# Shaping a nanobody against a winged helix-turn-helix protein

The surface covered by the binder, a nanobody (VHH), lay on a winged helix-turn-helix domain-containing protein from Streptosporangiaceae. It comprised a loop bearing aromatic residues and prolines, the edge of a helix, and two strands joined by a turn. All structures and binding effects described here were computed, and none were measured.

Target sequence: MVGSQESAPQWRQDRARWKQAYDILRGQLERGEYKTGFPIPSLNQLEQQFPDLARNTIRKAVDRLEREGFVRAEVGVGTFVRPSDEWEPTGD

Starting nanobody: QLQLVESGGGLVQAGGSLRLSCTASGSAEYMGWFRQGPGKEREFVAVINVSSGSTYYVDSVKGRFTISRDNAKNTLYLQMNSLKSEDTAVYYCAALIIGGDYQIYWGKGTRVTVSS

This is the structural model for those sequences.
């Protein structure tokens, strides 16, 4: 039930868009919409899900997910969901 | 409509081995194994990138379980060695097709029971 069904969200103007995208993606991960060991959608696919966001904005959100242990990038292959016991969100 | 059929589950004593199989009706970009123990949520076990052969395992099975694939038969395997009672679970085959829509397909599962 993850995929292209989501419409573009209504972005809050008083908060950075990359942080809002991060919150959405983190929520999807925590609900199990992307499974450990499988990749999350690529940046190209995420641009299709979030057509109002620049690629760099999406990259910033994904970069934070990686720093917090939710995912691991494999260059040229994909960005993979790590086991949930390795997730270390910073709470901010 | 990718269909996945698992087999090979059963009852085995602790320290024993079992080999699970999963036959897919079509192609997928990633295939993997998940399991759900009694009273637990479904958890990741192992995954393979079908084209590259790269694998990834949950820490608790590293060195004991091996995921592999027979390309000609479109069949995924999980070799489980040195089984422990905590490995008792229903094991699910899963496949990911990324192109177009992001789609994860699941088998019905095969039960593995490890007795002490």
């Amino acid at each position: 039930m993850v995929g292209s069904q989501e419409s573009a969200p209504q972005w809050r103007q008083d908060r950075a868009r990359w942080k809002q995208a991060y919150d959405i993606l983190r929520g999807q991960l925590e609900r199990g919409e992307y499974k450990t060991g499988f990749p999350i959608p690529s940046l190209n696919q995420l641009e299709q899900q979030f057509p109002d966001l620049a690629r760099n904005t999406i990259r910033k959100a994904v970069d934070r997910l990686e720093r917090e242990g939710f995912v691991r990038a494999e260059v040229g292959v994909g960005t993979f969901v790590r086991p949930s016991d390795e997730w270390e969100p910073t709470g901010d | 409509q990718l269909q996945l059929v698992e087999s090979g589950g059963g009852l085995v004593q602790a320290g024993g081995s079992l080999r699970l199989s999963c036959t897919a009706s079509g192609s997928a970009e990633y295939m993997g194994w998940f399991r759900q123990g009694p009273g637990k949520e479904r958890e990741f076990v192992a995954v393979i990138n079908v084209s590259s052969g790269s694998t990834y395992y949950v820490d608790s099975v590293k060195g004991r379980f091996t995921i592999s694939r027979d390309n000609a038969k479109n069949t995924l395997y999980l070799q489980m060695n040195s089984l422990k009672s905590e490995d008792t679970a229903v094991y699910y085959c899963a496949a990911l097709i990324i192109g177009g829509d992001y789609q994860i397909y699941w088998g019905k599962g095969t039960r593995v029971t490890v007795s002490s």

Numbering is sequential along each chain and follows no antibody scheme. At the start, binder Y30, F34, V47, A94, L96 and I104 surrounded target F38. Binder Y30 and L96 also met target P39, while binder F34, I104 and W106 lay against target K35. Binder Y30 and Y102 formed hydrogen bonds to the target backbone at V77 and P39, respectively.

## Round 1: L96W

L96W replaced a leucine that rested against target F38 and P39. Predicted binding was reduced, and the starting design was kept. The variant could not be placed reliably on the target, so its contacts were unknown. The bulky indole may not have fitted the leucine's space.

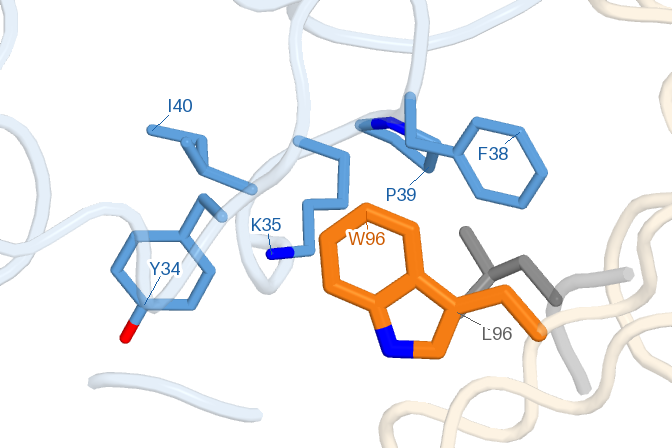
L96W beside target Y34, K35, F38, P39 and I40, with the old side chain gray, the new one orange and target residues blue. The close-ups each come from a single predicted structure, whose polar contacts are dashed; a bond that most other predictions lack is treated as absent in the text.

## Round 2: G100P

G100P changed a glycine with no lasting target contact. The substitution was expected to enhance affinity, giving a new best design so far. Proline made no lasting contact either, but binder N49 gained a hydrogen bond to the backbone of target V77. Proline restricts backbone motion, so it may have helped indirectly by steadying its loop.

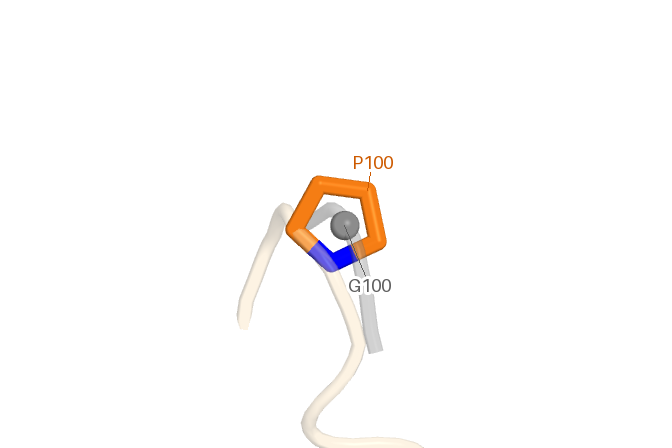
G100P, with the old binder laid onto the new pose and no target residue close enough to draw.

## Round 3: E29T+G32R

E29T+G32R altered a glutamate hydrogen-bonded to target Q45 and a glycine that grazed target F38. Predicted binding fell sharply, and both were discarded. No dependable binding arrangement emerged. Placing a long, charged arginine beside the aromatic ring could have been costly, as could losing the hydrogen bond.

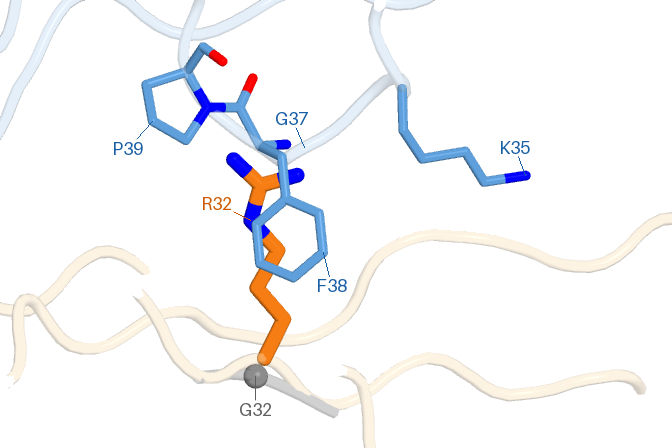
G32R laid onto the earlier design's pose, near target K35, G37, F38 and P39.

## Round 4: L96I

L96I exchanged the leucine on target F38 and P39 for its isomer. This was expected to reduce affinity, so leucine stayed. Isoleucine still touched both residues, but binder Y30 lost contact with target F38, and binder W106 with target K35. Branching closer to the backbone probably disturbed the neighboring packing.

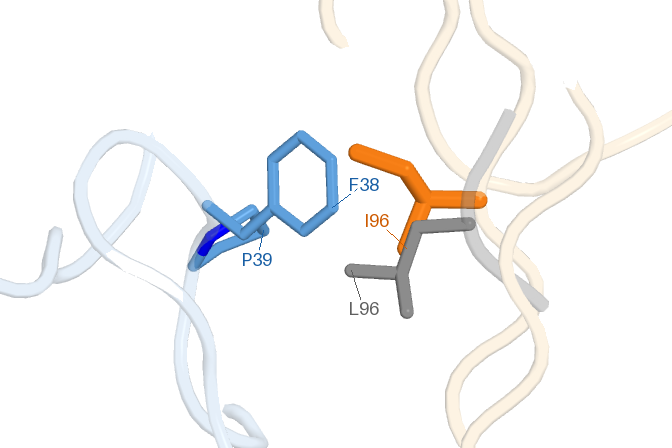
L96I with target F38 and P39.

## Round 5: L96V+Y102F

L96V+Y102F shortened the same leucine and removed the hydroxyl from a tyrosine that touched target Y34 and hydrogen-bonded to the backbone of target P39. Predicted binding was greatly reduced, and the pair was dropped. The modelled complex was too uncertain to assign contacts. Valine's shorter reach, the missing hydroxyl or both may have been responsible.

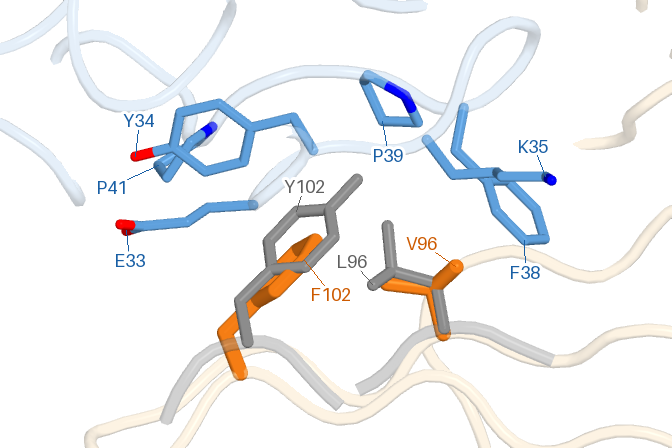
L96V+Y102F laid onto the earlier design's pose, with target residues including Y34, F38 and P39.

## Round 6: Y56K+L96V

Y56K+L96V replaced a tyrosine lying on target E74 and F80, along with the leucine on target F38 and P39. Expected affinity declined, leaving the G100P design in place. Lysine kept the tyrosine's partners, but valine no longer reached P39, and binder Y30 lost F38. Thinner packing plausibly outweighed any attraction between the lysine and E74.

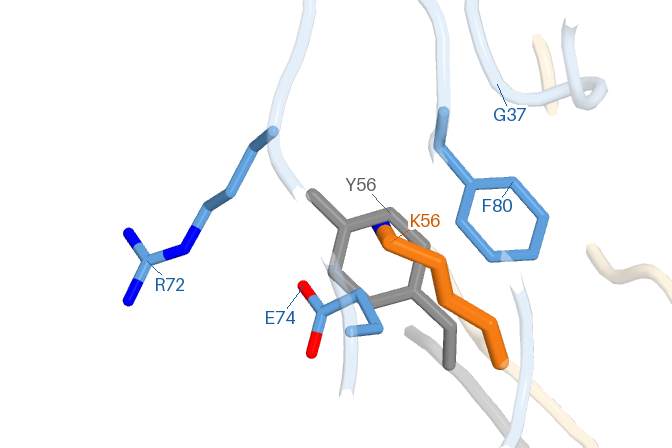
Y56K near target G37, R72, E74 and F80.

## Round 7: Y30W+I97V

In Y30W+I97V, the outgoing tyrosine had touched target F38, P39 and F80 and hydrogen-bonded to the backbone of target V77. The isoleucine had no persistent contact. Predicted binding improved, and both substitutions joined G100P in the best design so far.

Tryptophan kept the nonpolar contacts and lay against V77 in place of the hydrogen bond, while binder V97 remained out of steady contact. Binder N49 and S54 lost their bonds to the target backbone at V77 and G76. The broader ring may have repaid those losses, although its effect was not separated from that of I97V.

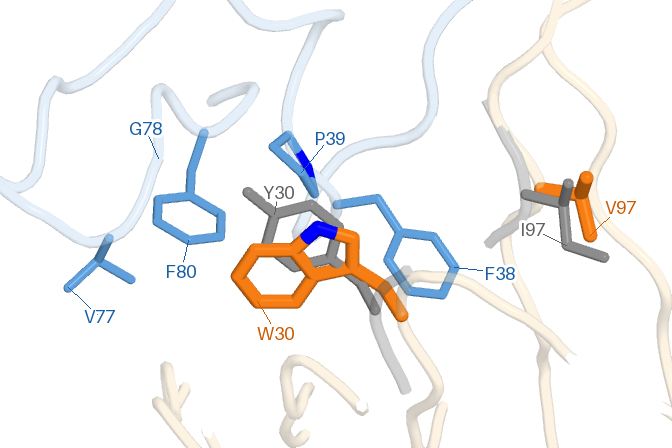
Y30W+I97V with target F38, P39, V77, G78 and F80.

## Round 8: G32T+L96I

G32T+L96I changed the glycine at the fringe of target F38 and the leucine against F38 and P39. A large drop in predicted binding followed, and neither was retained. The variant had no trustworthy pose. L96I alone had cost less in an earlier design, hinting that a polar, branched threonine added to the harm.

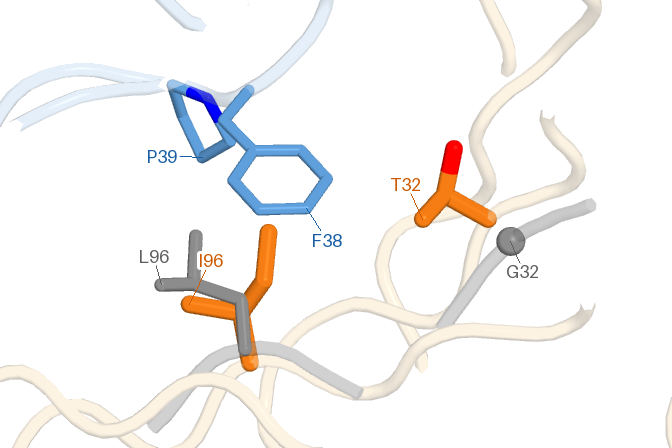
G32T+L96I beside target F38 and P39.

## Round 9: W30M

W30M removed the ring spanning target F38, P39, V77 and F80. It was expected to reduce affinity severely, so tryptophan stayed. Methionine kept all those partners except V77. Binder E29 also lost its hydrogen bond to target Q45, and binder I98 its contact with target P41. A broad, rigid ring probably positioned this region better than a flexible chain.

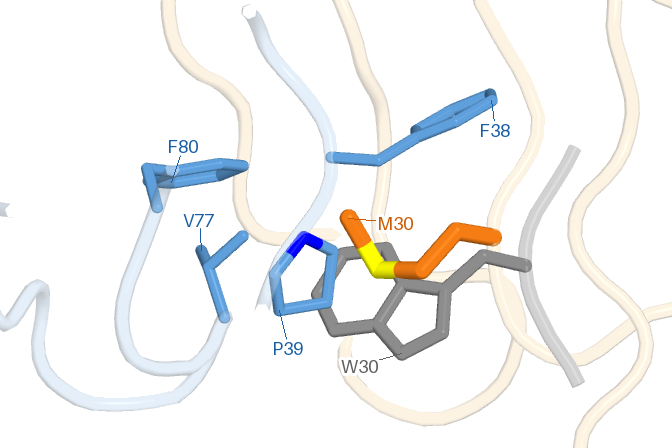
W30M among target F38, P39, V77 and F80.

## Round 10: G32L+T55L

G32L+T55L put leucines in place of the glycine skimming target F38 and a threonine without a stable contact. Predicted binding was improved, making this the best design so far.

Binder L32 settled against F38, whereas L55 only brushed target V77. Binder F34 traded target K35 for G37, and binder W30 and V47 left F38. Hydrogen bonds formed from binder S54 to the backbone of target G76 and from binder Y56 to target E74. Filling space beside F38 was a plausible cause of the gain, but neither substitution was tested alone.

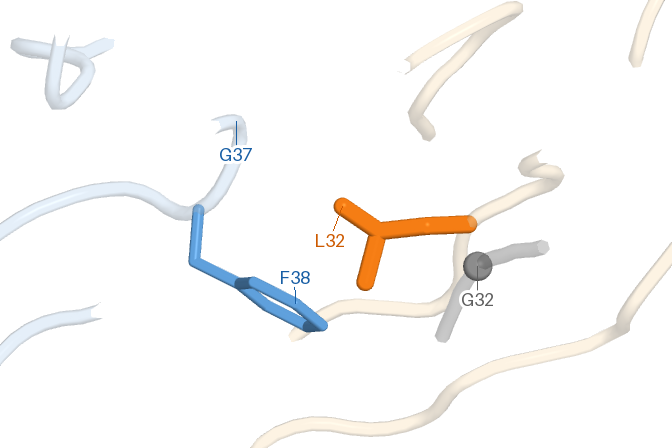
G32L next to target G37 and F38.

## Round 11: Y102I

Y102I replaced the tyrosine that leaned on target Y34 and hydrogen-bonded to the backbone of target P39. Computed affinity dropped steeply, and the substitution was rejected. No reliable pose was found. Isoleucine has neither an aromatic ring nor a hydroxyl, suggesting that hydrophobicity alone was insufficient here.

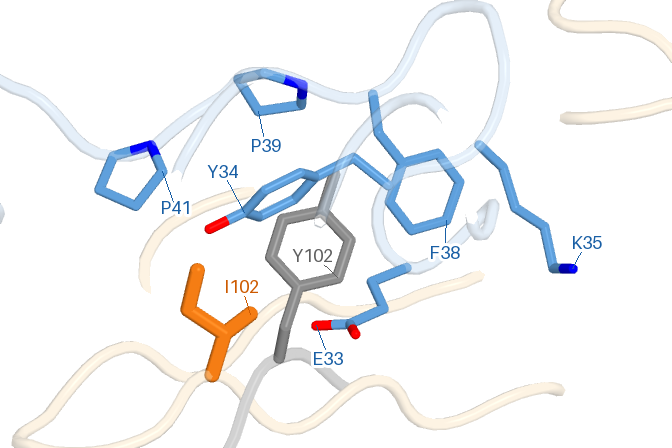
Y102I with target residues including Y34, P39 and P41.

## Round 12: W30L+Y102V

W30L+Y102V exchanged the tryptophan on target P39, V77 and F80 and the tyrosine linking target Y34 and P39 for smaller aliphatic residues. Predicted binding was much weaker, so both rings were kept. The variant's placement was uncertain. The loss agreed with rounds 9 and 11, where replacing either ring alone had been costly.

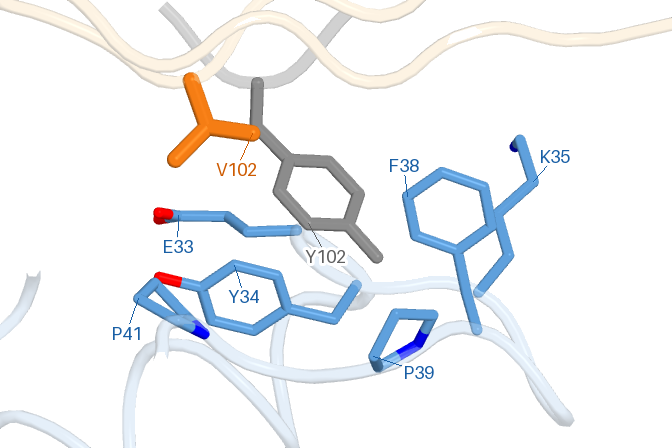
Y102V near target Y34, F38, P39 and their neighbors.

## Round 13: E29N+Y102L

E29N+Y102L changed the glutamate bonded to target Q45 and the tyrosine engaging target Y34 and the P39 backbone. The pair was expected to reduce affinity greatly and was set aside. New contacts could not be established. Losing the tyrosine might have sufficed, leaving the effect of E29N unresolved.

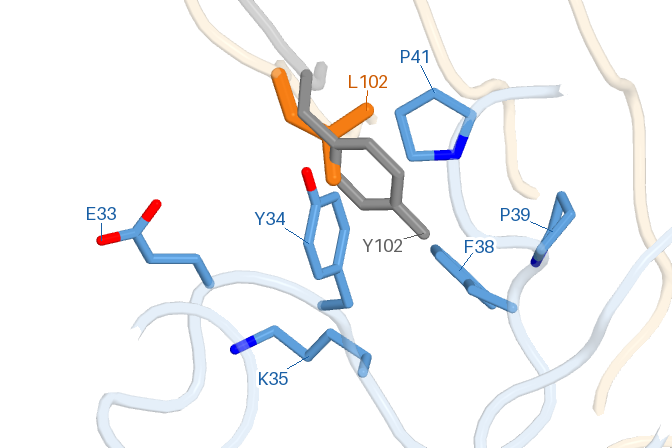
Y102L with target E33, Y34, K35, F38, P39 and P41.

## Round 14: L32V+I98S

L32V+I98S trimmed the leucine on target F38 and an isoleucine resting on target P41 and Q45. Predicted binding suffered heavily, and neither went forward. Valine still met F38, but serine lost P41 and only grazed Q45. Losing nonpolar cover there was a likely cause, though the shorter valine could have contributed.

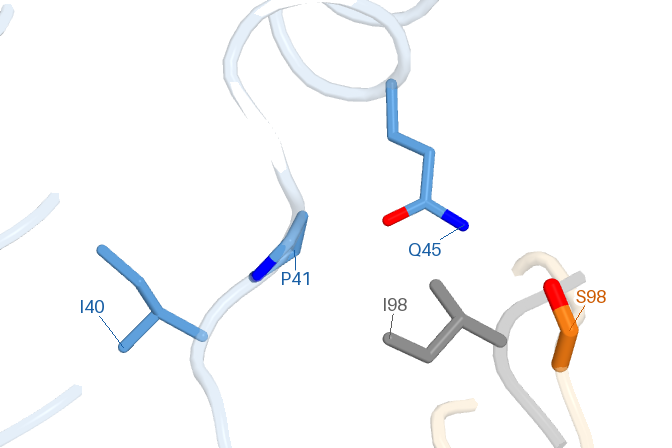
I98S beside target I40, P41 and Q45.

## Round 15: Y56K+I98S

Y56K+I98S replaced the tyrosine that touched and hydrogen-bonded to target E74, together with the isoleucine on target P41 and Q45. Expected affinity fell far below that of the best design so far. Lysine contacted target E74 and F80 without the hydrogen bond, and serine kept only a faint contact with Q45. Either loss could have mattered.

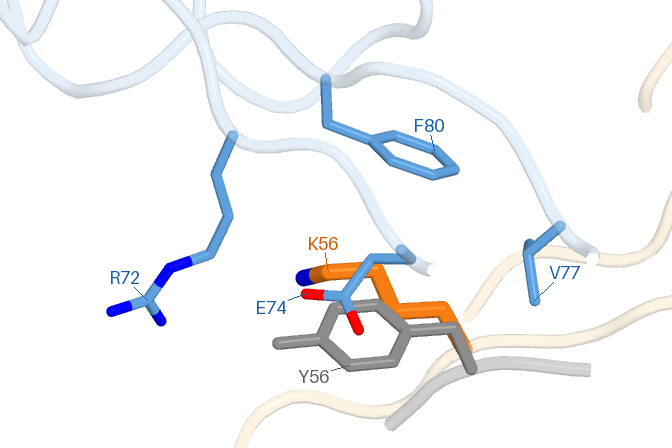
Y56K with target R72, E74, V77 and F80.

## Round 16: I98S+I104A

I98S+I104A shrank two isoleucines, the first on target P41 and Q45 and the second on target K35 and F38. Predicted binding was strongly reduced, and both isoleucines stayed. Serine held no lasting contact, while alanine retained only F38. Every pair containing I98S had fared badly, which implicated it without isolating it.

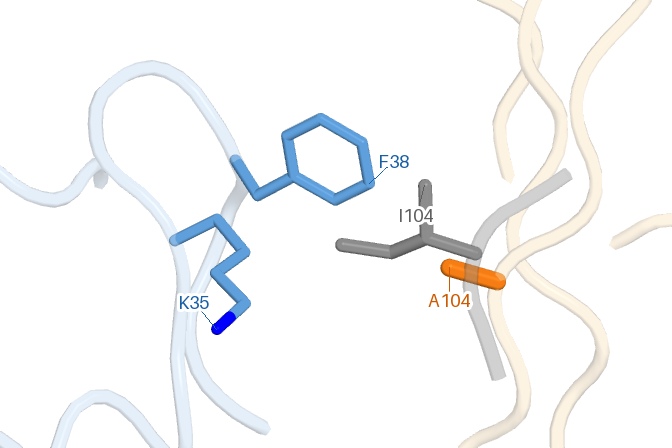
I104A near target K35 and F38.

## Round 17: L32I+S54E

L32I+S54E altered the leucine against target F38 and a serine that touched target V77 and hydrogen-bonded to the backbone of target G76. The predicted loss of affinity was large, and the pair was not adopted. Isoleucine still met F38, while glutamate lay against G76 without the hydrogen bond or the V77 contact. A long, charged side chain may have suited this turn poorly, though altered branching at binder position 32 could also have hurt.

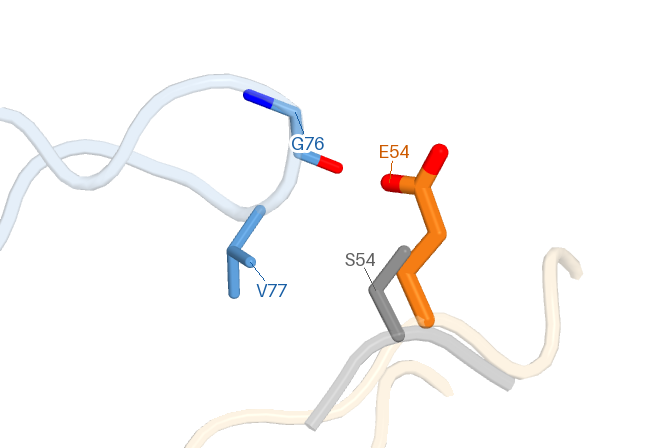
S54E beside target G76 and V77.

## What this target wants from a binder

The best design overall came from round 10 and carried Y30W+G32L+T55L+I97V+G100P. Its predicted binding was far better than that of the start, and its interface was modelled with moderate confidence.

Final nanobody: QLQLVESGGGLVQAGGSLRLSCTASGSAEWMLWFRQGPGKEREFVAVINVSSGSLYYVDSVKGRFTISRDNAKNTLYLQMNSLKSEDTAVYYCAALVIGPDYQIYWGKGTRVTVSS

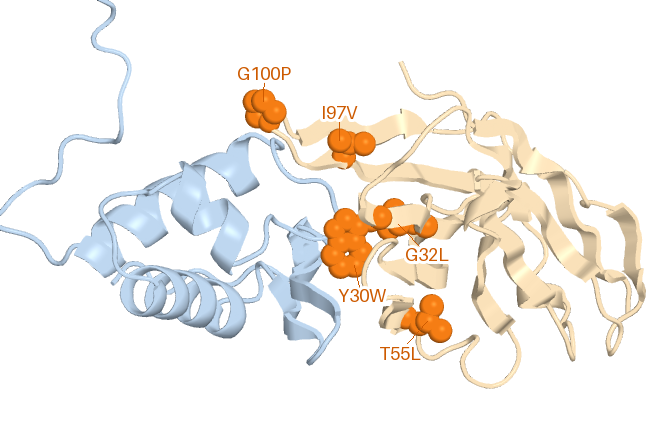
The whole final complex, with the target pale blue, the binder pale orange and side chains that differ from the start as orange spheres.

The predictions favored close nonpolar packing around target F38, supplied by binder L32, F34, A94, L96, I104 and W106. Shape mattered, since leucine at binder position 96 outperformed both isoleucine and tryptophan. Leucine also appeared best at position 32, though only paired substitutions tested it. Nearby, the favored design placed a broad aromatic ring at binder position 30 over target P39, V77 and F80, and a hydrophobic isoleucine at 98 over target P41 and Q45.

Around this patch, the predictions favored tyrosine at binder position 102, able both to meet target Y34 and to bond to the P39 backbone. Proline at binder position 100 helped without a steady contact. Binder E29, S54 and Y56 supplied hydrogen bonds to target Q45, G76 and E74, respectively, although their separate value remained untested.

The predictions argued most clearly against reshaping binder L96 or replacing the rings at 30 and 102 with aliphatic chains. More tentatively, they disfavored polar or charged residues at 32, small residues at 98 and 104, and long, charged side chains at 54 and 56.